The target was a DUF5776 domain-containing protein from Levilactobacillus brevis.

Target sequence: MYRDVQFTKQNRRHWYQRQPQTKRPQFVVTGYARTKAGTLRYQIHDVNHHSATDGQRGYITANSKFVMPTYYQTAPKRIKVISPHGVNAYRQINLTQKKRHYRVGTTITVKAIKSYHLTTRLVLSNGTYVTANKILVAKK

Starting nanobody, numbered sequentially along the chain: EVQLVESGGGLVQAGGSLRLFCAASGFDLDFLDSAWLRQAPGKRREWVALIDLYGNTYYADSVKDRFTISRDNAKNTVSLQMNSLKPEDTAIYFCARRDVDFRLLWGQGTQVTVSS

Co-folded model of the target and the binder:
């Protein structure tokens, strides 16, 4: 269960303000969960502080037009590292056993994509795994 | 497995300084953002300082201009320089970091006690 209990005890938390990747989302995704029926839902925090949704926490479906998937769902041919301190490639799908570091601005060829829990992983030609998080890597 | 460990806490006289450190035991995870929080006895946990993915820093009003959050990406550490300490800064200080899967990782906390 990914209710993000630690965040619910901190009513004045400001973990994310803005994301510079092309567009700023109206909500910050703080987690996700599945219902018994298997429906993917995103836990959100409204960072715009508007009256209708100000400070609300809850779940929305993955089909919501107001929330973009955080991870690539299909393998892009190439990605560019947009994280200012880079990303790592790992031997394990859970992103452990660092094999290589790629600096910001590096273009990496992607061979495949695999699901991992509620996320996805980009698979490189040497069999290593890189985060598919759109905050850290961008489709080229 | 990644674990966060805080250090640098202790007893200090009012007006003094301390530097807290938060080390990740694994170099295997990249983090999106990092924060320090604190909890005084009988009070709710409150955020103190945050450093985002881009290096921007944010502070609670009560610590602004006295505390400085820093990050060392090579060592995968986050630190909090605390100057001009006051008795009201007495609390358990927690390091929190959010990884690339949005998991929120916490340390166990380090006690800071500021005597008058």
């Amino acid at each position: 269960m990914y209710r993000d209990v630690q965040f619910t005890k901190q009513n004045r938390r400001h973990w994310y303000q803005r994301q510079p990747q092309t567009k700023r989302p109206q909500f910050v995704v703080t987690g996700y969960a599945r219902t018994k029926a298997g429906t993917l839902r995103y836990q959100i925090h409204d960072v715009n502080h508007h009256s209708a949704t100000d400070g609300q926490r809850g779940y929305i479906t993955a089909n919501s037009k107001f929330v973009m998937p955080t991870y690539y769902q299909t393998a892009p041919k190439r990605i560019k590292v947009i994280s200012p301190h880079g990303v790592n490639a790992y031997r394990q799908i859970n992103l452990t056993q660092k094999k290589r570091h790629y600096r910001v601005g590096t273009t990496i060829t992607v061979k495949a994509i695999k699901s991992y829990h509620l996320t996805t992983r980009l698979v490189l030609s040497n069999g290593t795994y890189v985060t598919a998080n759109k905050i850290l890597v961008a489709k080229k | 497995e990644v674990q966060l460990v805080e250090s640098g806490g202790g007893l200090v006289q009012a007006g003094g300084s301390l530097r807290l450190f938060c080390a990740a035991s694994g170099f295997d995870l990249d983090f999106l953002d990092s924060a320090w929080l604190r909890q005084a006895p009988g009070k709710r946990r409150e955020w103190v300082a945050l450093i985002d993915l881009y290096g921007n820093t944010y502070y609670a009003d009560s610590v602004k201009d006295r505390f400085t959050i820093s990050r060392d990406n090579a060592k995968n550490t986050v630190s909090l320089q605390m100057n001009s300490l006051k008795p009201e800064d007495t609390a358990i200080y927690f390091c929190a970091r959010r990884d690339v899967d949005f998991r929120l990782l916490w340390g166990q906390g380090t006690q800071v006690t500021v005597s008058s």

All the structures and binding effects that follow were predicted by computation, and none was measured.

## Round 1: positions 28 and 98

We begin with two replacements in the binder, aspartate 28 to tyrosine and arginine 98 to methionine. Asp28, in CDR1, had hydrogen-bonded through its backbone to the target's Tyr90, while Arg98, in CDR3, only grazed the target's Thr30.

Versus the running best, still the starting design, this variant was probably the weaker binder. It had no reliable pose, and so no new contacts to read. Each replacement removed a charge, but we cannot say which mattered.

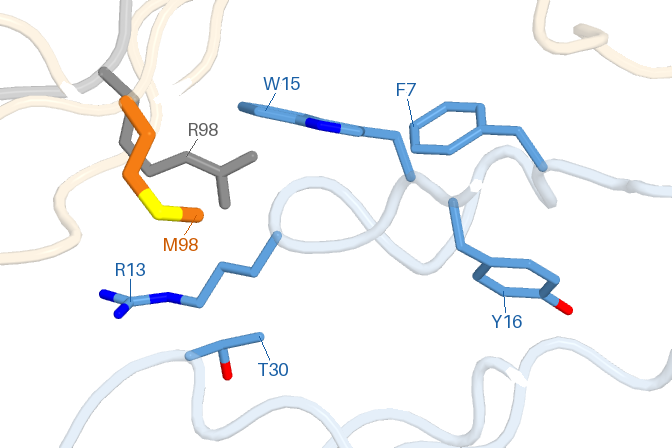
Arginine 98 to methionine near target Arg13, Trp15 and Thr30, with the old side chain gray, the new one orange and target residues blue. Each close-up shows one of several predicted models, with close polar atoms joined by dashes; the text follows the consensus of the predictions, so the two can differ.

## Round 2: positions 29 and 53

Next came leucine 29 to isoleucine and leucine 53 to asparagine. Leu29 had brushed the target's Tyr90 and Leu95, and Leu53, in CDR2, had rested against its Pro84 and Leu136.

After these replacements, the binder likely bound far more loosely, and its position was uncertain. A polar amide is a poor partner for proline and leucine, which made Asn53 the suspect, though this pair alone could not establish that.

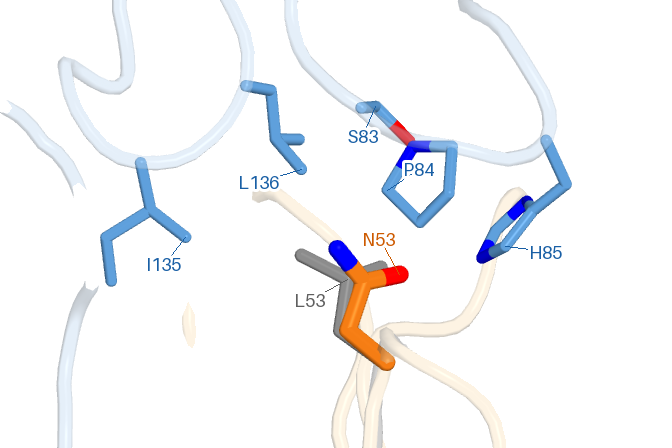
Leucine 53 to asparagine, laid onto the earlier pose, near target Pro84 and Leu136.

## Round 3: position 101

Here the replacement was aspartate 101 to glycine, in CDR3. Asp101 had lain against the target's Thr119 and formed a salt bridge with its Arg121.

Judged against the running best, the glycine conferred greatly diminished predicted binding. No dependable pose emerged. Glycine has no side chain to pair with arginine, and it also loosens the backbone, so the loop probably lost both an anchor and some of its shape.

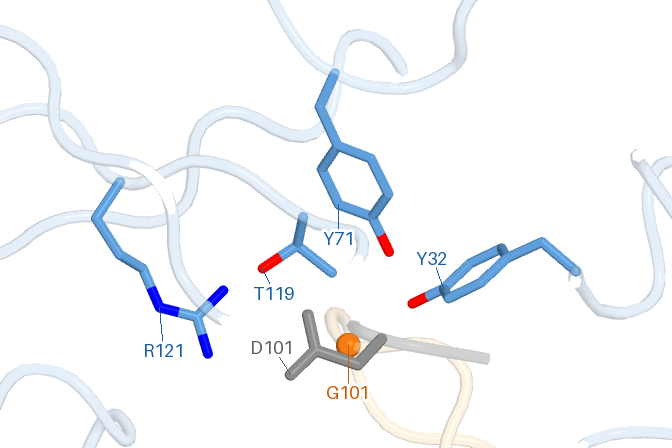
Aspartate 101 to glycine, laid onto the earlier pose, near target Thr119 and Arg121.

## Round 4: positions 29 and 33

This round combined leucine 29 to methionine with aspartate 33 to phenylalanine. Leu29 had only skimmed the target's Tyr90 and Leu95, and Asp33 had no consistent contact.

With both in place, predicted binding was about the same as for the running best, and neither was kept. Met29 still grazed Tyr90, and Phe33 settled against the target's His49. As the pose shifted, the binder's Tyr58, Val100 and Phe102 picked up the target's His50, Thr131 and Val47, respectively. But the binder's Asp30 lost its hydrogen bond to Asn88, and Phe102 left Ile135. The gains and losses may simply have cancelled.

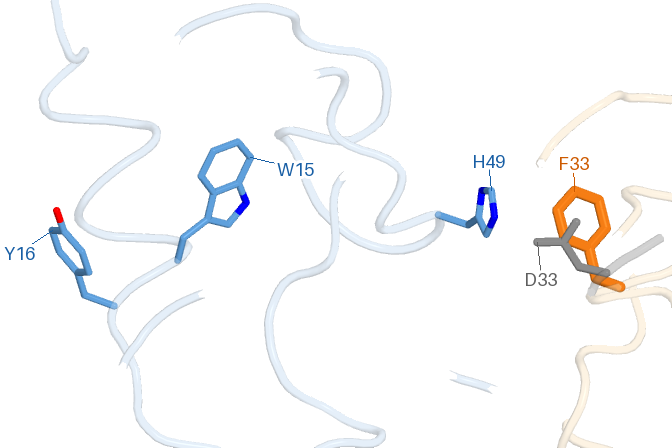
Aspartate 33 to phenylalanine near target Trp15, Tyr16 and His49.

## Round 5: position 53

Now consider leucine 53 to valine, at the residue that had leaned on the target's Pro84 and Leu136.

Binding was expected to decrease relative to the running best. The variant could not be placed with confidence. Valine is hydrophobic too, but it is a carbon shorter, and it may have failed to fill the space against that nonpolar patch.

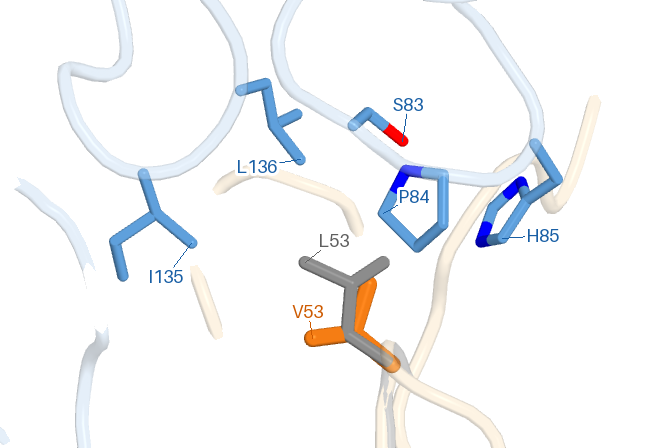
Leucine 53 to valine, laid onto the earlier pose, near target Pro84, Ile135 and Leu136.

## Round 6: position 53

Leucine 53 to asparagine was then tried alone, again at the contact with the target's Pro84 and Leu136.

This mutant was classed as strongly affinity-reducing in the prediction, and it had no trustworthy pose. So asparagine by itself was enough to produce a loss like that of round 2. It is close to leucine in size yet fared worse than valine, suggesting that polarity cost more here than shortness did.

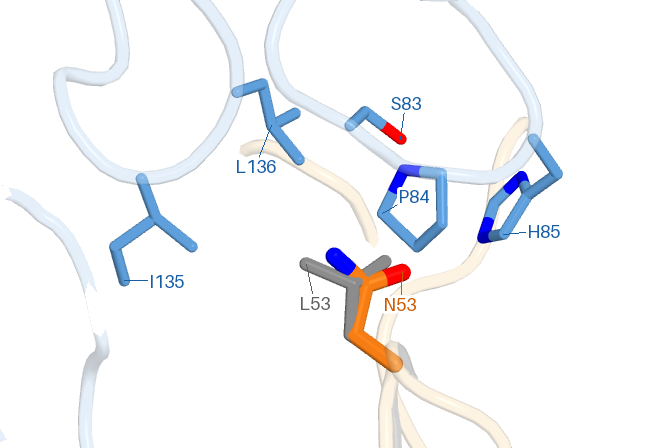
Leucine 53 to asparagine, laid onto the earlier pose, beside target Ser83, Pro84 and Leu136.

## Round 7: positions 50 and 102

The next pair was leucine 50 to phenylalanine and phenylalanine 102 to lysine. Leu50, in CDR2, had no regular partner, whereas Phe102, in CDR3, had pressed against the target's Thr70 and Ile135.

Versus the running best, this variant was probably the weaker binder. Its placement was unresolved. Trading an aromatic ring for a flexible, charged chain plausibly spoiled the packing, although the extra bulk at position 50 could also have contributed.

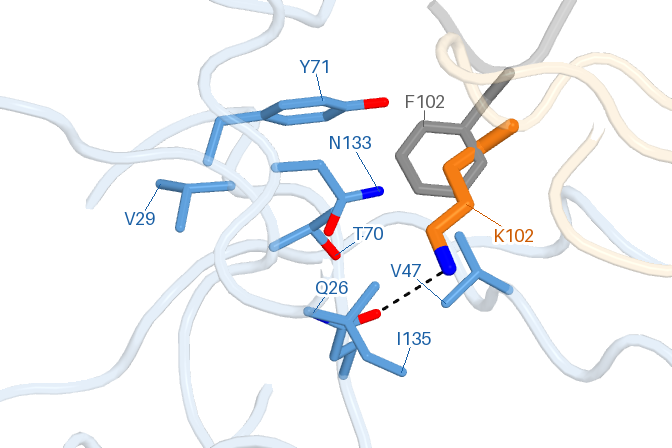
Phenylalanine 102 to lysine near target Thr70, Tyr71 and Ile135.

## Round 8: position 32

Back in CDR1, the replacement was leucine 32 to threonine. Leu32 had sat against the target's Leu136.

After this replacement, the binder likely bound much more loosely. No convincing pose was found. Threonine is shorter and carries a hydroxyl, so it probably covered the target's leucine poorly, echoing what we saw at position 53.

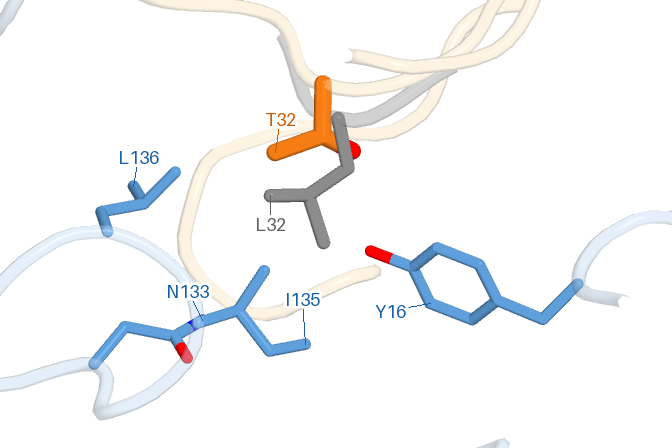
Leucine 32 to threonine, laid onto the earlier pose, near target Ile135 and Leu136.

## Round 9: positions 33 and 102

Aspartate 33 to leucine came together with phenylalanine 102 to glycine. Asp33 had no lasting contact, and Phe102 had covered the target's Thr70 and Ile135.

Judged against the running best, the pair conferred diminished predicted binding, with no clear pose. Both variants lacking the Phe102 ring had now fared worse. That suggested the ring mattered, but each carried a second replacement that might share the blame.

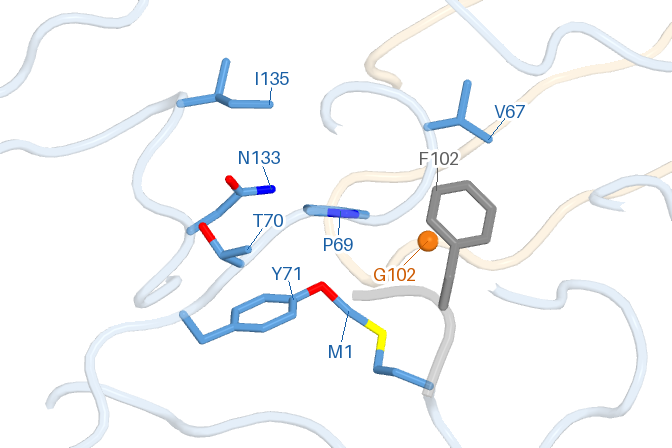
Phenylalanine 102 to glycine near target Thr70, Tyr71 and Ile135.

## Round 10: positions 28 and 35

Here we have aspartate 28 to glutamate and alanine 35 to valine. Asp28 had made its backbone hydrogen bond to the target's Tyr90, and Ala35 had no stable contact.

With these in place, predicted binding was weaker than for the running best. The pose was again uncertain. Glutamate keeps the charge and could in principle make the same backbone bond, so the contacts did not explain the result.

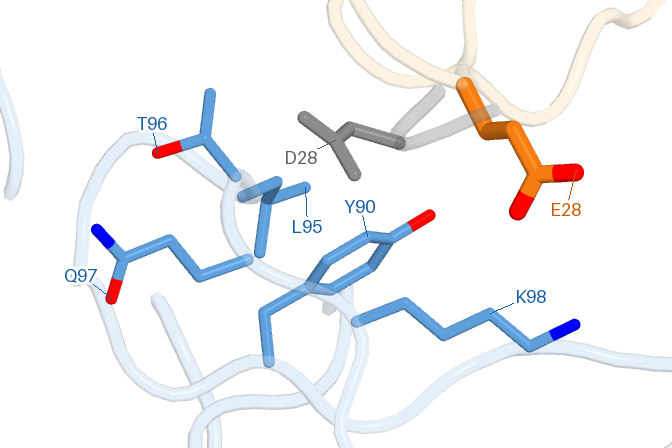
Aspartate 28 to glutamate, laid onto the earlier pose, near target Tyr90, Leu95 and Lys98.

## Round 11: positions 29 and 53

This round paired leucine 29 to alanine with leucine 53 to isoleucine. Leu29 had lightly touched the target's Tyr90 and Leu95, and Leu53 had packed against its Pro84 and Leu136.

Binding was expected to increase relative to the running best, and both replacements were carried forward. Ala29 still grazed Tyr90, while Ile53 kept Pro84 and exchanged Leu136 for Ile135. In the shifted pose, the binder's Leu32 gained Ile135, Val100 gained Thr131, and Phe102 gained Tyr71.

Isoleucine retains the size and hydrophobicity of leucine in a different shape, which may have suited this patch where valine and asparagine had not. Still, Ala29 arrived with it, so the credit belonged to the pair.

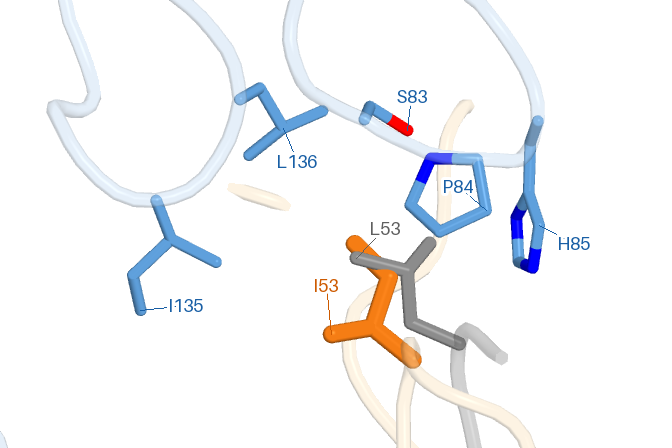
Leucine 53 to isoleucine near target Pro84, Ile135 and Leu136.

## Round 12: positions 50 and 58

Two CDR2 replacements followed, leucine 50 to valine and tyrosine 58 to leucine. In the new running best, the binder's Leu50 lay against the target's His49, and Tyr58 just reached the target's His50.

This mutant was classed as affinity-enhancing in the prediction, and it became the running best. The pose moved, and neither new residue held a consistent contact. Smaller side chains may have let the binder settle more comfortably, but the contacts offered no direct explanation.

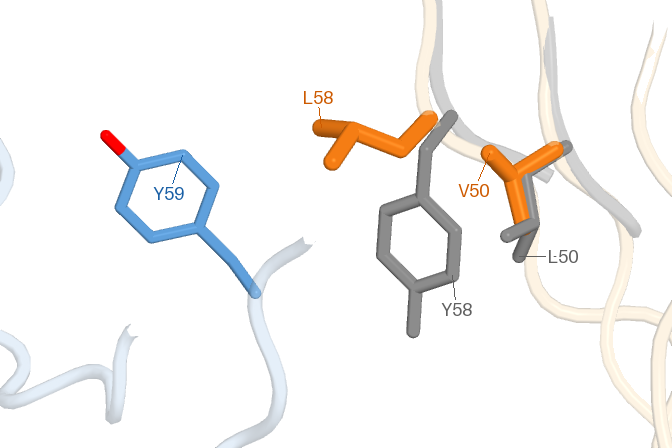
Leucine 50 to valine and tyrosine 58 to leucine, with the old binder laid onto the new pose and target Tyr59 drawn.

## Round 13: position 103

Next was arginine 103 to alanine, at a CDR3 residue with no regular contact on the target.

Versus the running best, the alanine variant was probably the stronger binder, and it was carried forward. Ala103 had no steady partner either, but the pose shifted. The binder's Asp30 now packed against the target's Leu136, Phe31 against His85, and Val50 against His50. Meanwhile Asp28 gave up its backbone bond to Tyr90, and the framework's Asn73 left His85.

The effect was presumably indirect. Removing a long, positive side chain may have changed how CDR3 sat, or eased repulsion from a target rich in lysine and arginine.

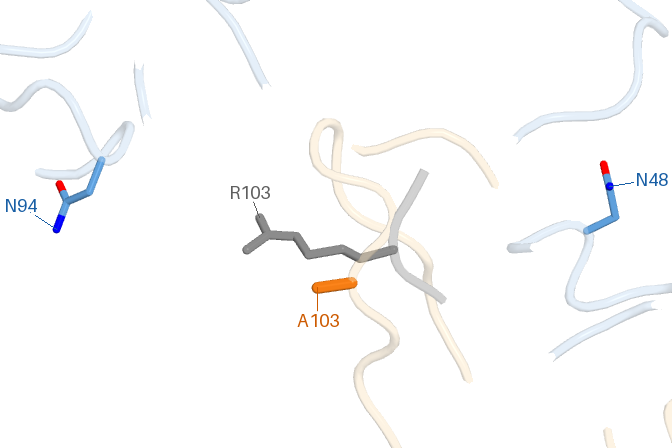
Arginine 103 to alanine, with target Asn48 and Asn94 drawn.

## Round 14: positions 27 and 103

Phenylalanine 27 to asparagine, in CDR1, was combined with alanine 103 to arginine. Neither old residue had a persistent contact with the target.

After these replacements, the binder likely bound far more loosely. The new residues found no steady partners either. The Asp28 bond to the target's Tyr90 and the Asn73 contact with His85 returned, and the binder's Arg98 hydrogen-bonded to His49. However, Asp30 left Leu136, Phe31 left His85, and Tyr54 lost a hydrogen bond to the backbone of the target's Ile82. This looked partly like an undoing of round 13, though either replacement could have been responsible.

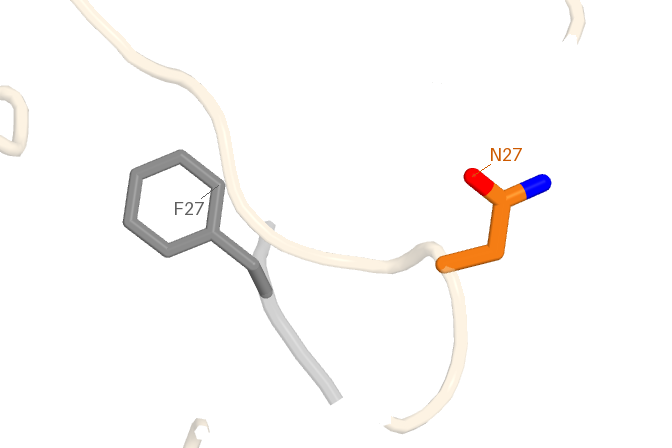
Phenylalanine 27 to asparagine, with the old binder laid onto the new pose and no target residue close enough to draw.

## Round 15: position 27

Phenylalanine 27 to asparagine was then tested alone. Phe27, remember, had no consistent target contact.

Judged against the running best, it conferred sharply diminished predicted binding. Asn27 also stayed out of steady contact, yet the pose changed. The binder's Asp28 bonded to the target's Tyr90, Asp30 bonded to Asn88, and Leu32 met Leu136, while all the packing gained in round 13 disappeared. A phenylalanine here often tucks into an antibody's fold and supports CDR1, so asparagine may have left that loop poorly braced.

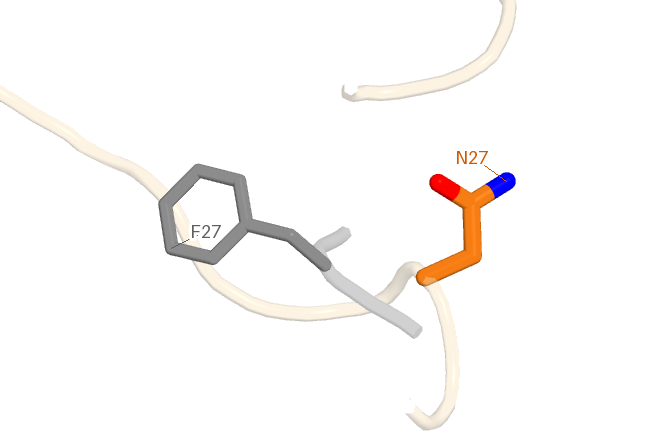
Phenylalanine 27 to asparagine, with no target residue near enough to be shown.

## Round 16: positions 56 and 103

Then came asparagine 56 to isoleucine, in CDR2, with alanine 103 to arginine. Neither Asn56 nor Ala103 had regularly touched the target.

With both in place, predicted binding was much weaker than for the running best. Ile56 reached the target's His14 and Arg18, and Arg103 remained without a partner. In the altered pose, Asp28 and Asn73 regained the target's Tyr90 and His85, but Phe31 lost His85, Ile53 lost Ser83, and Tyr54 lost its bond to Ile82. The new contacts apparently did not compensate for disturbing that target loop, and the returning arginine may have been partly to blame.

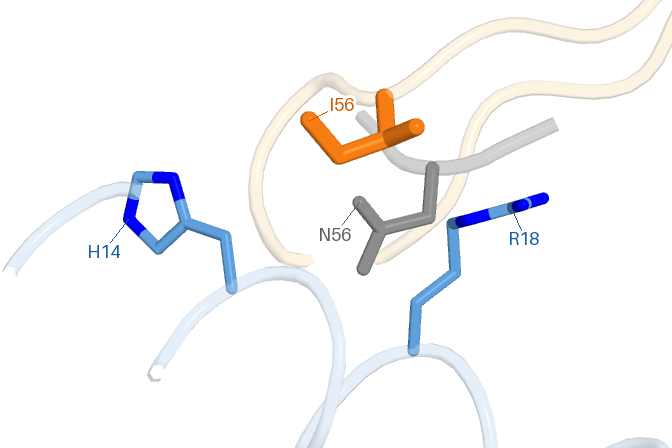
Asparagine 56 to isoleucine near target His14 and Arg18.

## Round 17: positions 31 and 103

Phenylalanine 31 to histidine was paired with alanine 103 to arginine. Phe31 had rested on the target's His85, and Ala103 had no steady contact.

Binding was expected to fall steeply relative to the running best. His31 only brushed the target's Tyr71 and Thr119, and Arg103 again had no partner. CDR1 had moved to a different surface, where Asp28 and Asp30 formed salt bridges with the target's Arg121 and Asp30 lay against Tyr71. Their hydrogen bonds to Asn88 were gone, as was the Asp30 contact with Val87. The more polar ring may have held His85 less well, but its effect could not be separated from that of Arg103.

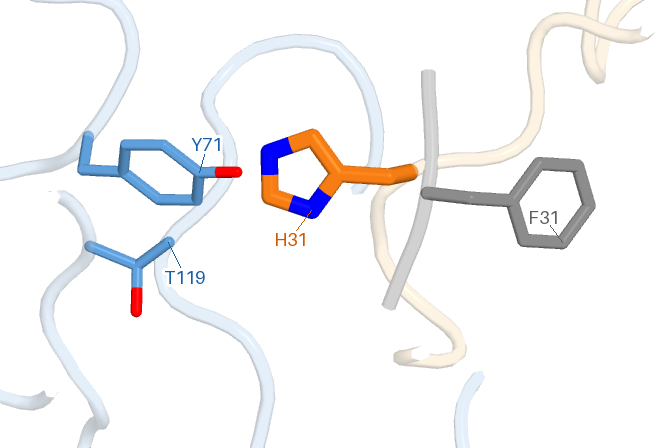
Phenylalanine 31 to histidine, with the old binder laid onto the new pose, near target Tyr71 and Thr119.

## The design and its target

The best design overall was the one from round 13. It carried leucine 29 to alanine, leucine 50 to valine, leucine 53 to isoleucine, tyrosine 58 to leucine and arginine 103 to alanine. It was predicted to bind far better than the start, although its modelled interface was only moderately confident.

Final sequence: EVQLVESGGGLVQAGGSLRLFCAASGFDADFLDSAWLRQAPGKRREWVAVIDIYGNTLYADSVKDRFTISRDNAKNTVSLQMNSLKPEDTAIYFCARRDVDFALLWGQGTQVTVSS

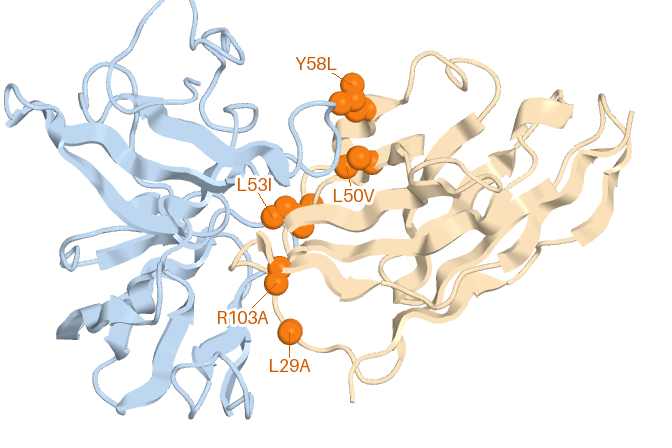
The whole final complex, with the target pale blue, the binder pale orange and side chains that differ from the start shown as orange spheres.

So what did this target want? The predictions favored substantial hydrophobic side chains against its Pro84, His85, Ile135 and Leu136. The binder supplied Leu32 on Ile135, Phe31 on His85, and Ile53 along Ser83 to His85. Beside them, Tyr54 covered Pro84 and hydrogen-bonded to the backbone of Ile82 and Ile135. Asp28 and Asp30 added hydrogen bonds around the target's Asn88 and Tyr90.

In CDR3, the predictions favored an acidic residue at 101, facing the target's Arg121. Val100 packed against Thr131 and Leu136, with backbone bonds to Tyr71 and Asn133. An aromatic ring at 102 appeared to suit the target's Gln26, Val47, Thr70 and Tyr71, though that position was never changed alone. Away from direct contact, phenylalanine was favored at 27 and alanine at 103, while the smaller residues at 29, 50 and 58 were supported only in pairs.

The predictions argued against shorter or polar side chains at 32 and 53, glycine at 101, asparagine at 27 and arginine at 103. They also cautioned against judging a replacement by its new contacts, since several variants gained some and were still expected to bind more weakly.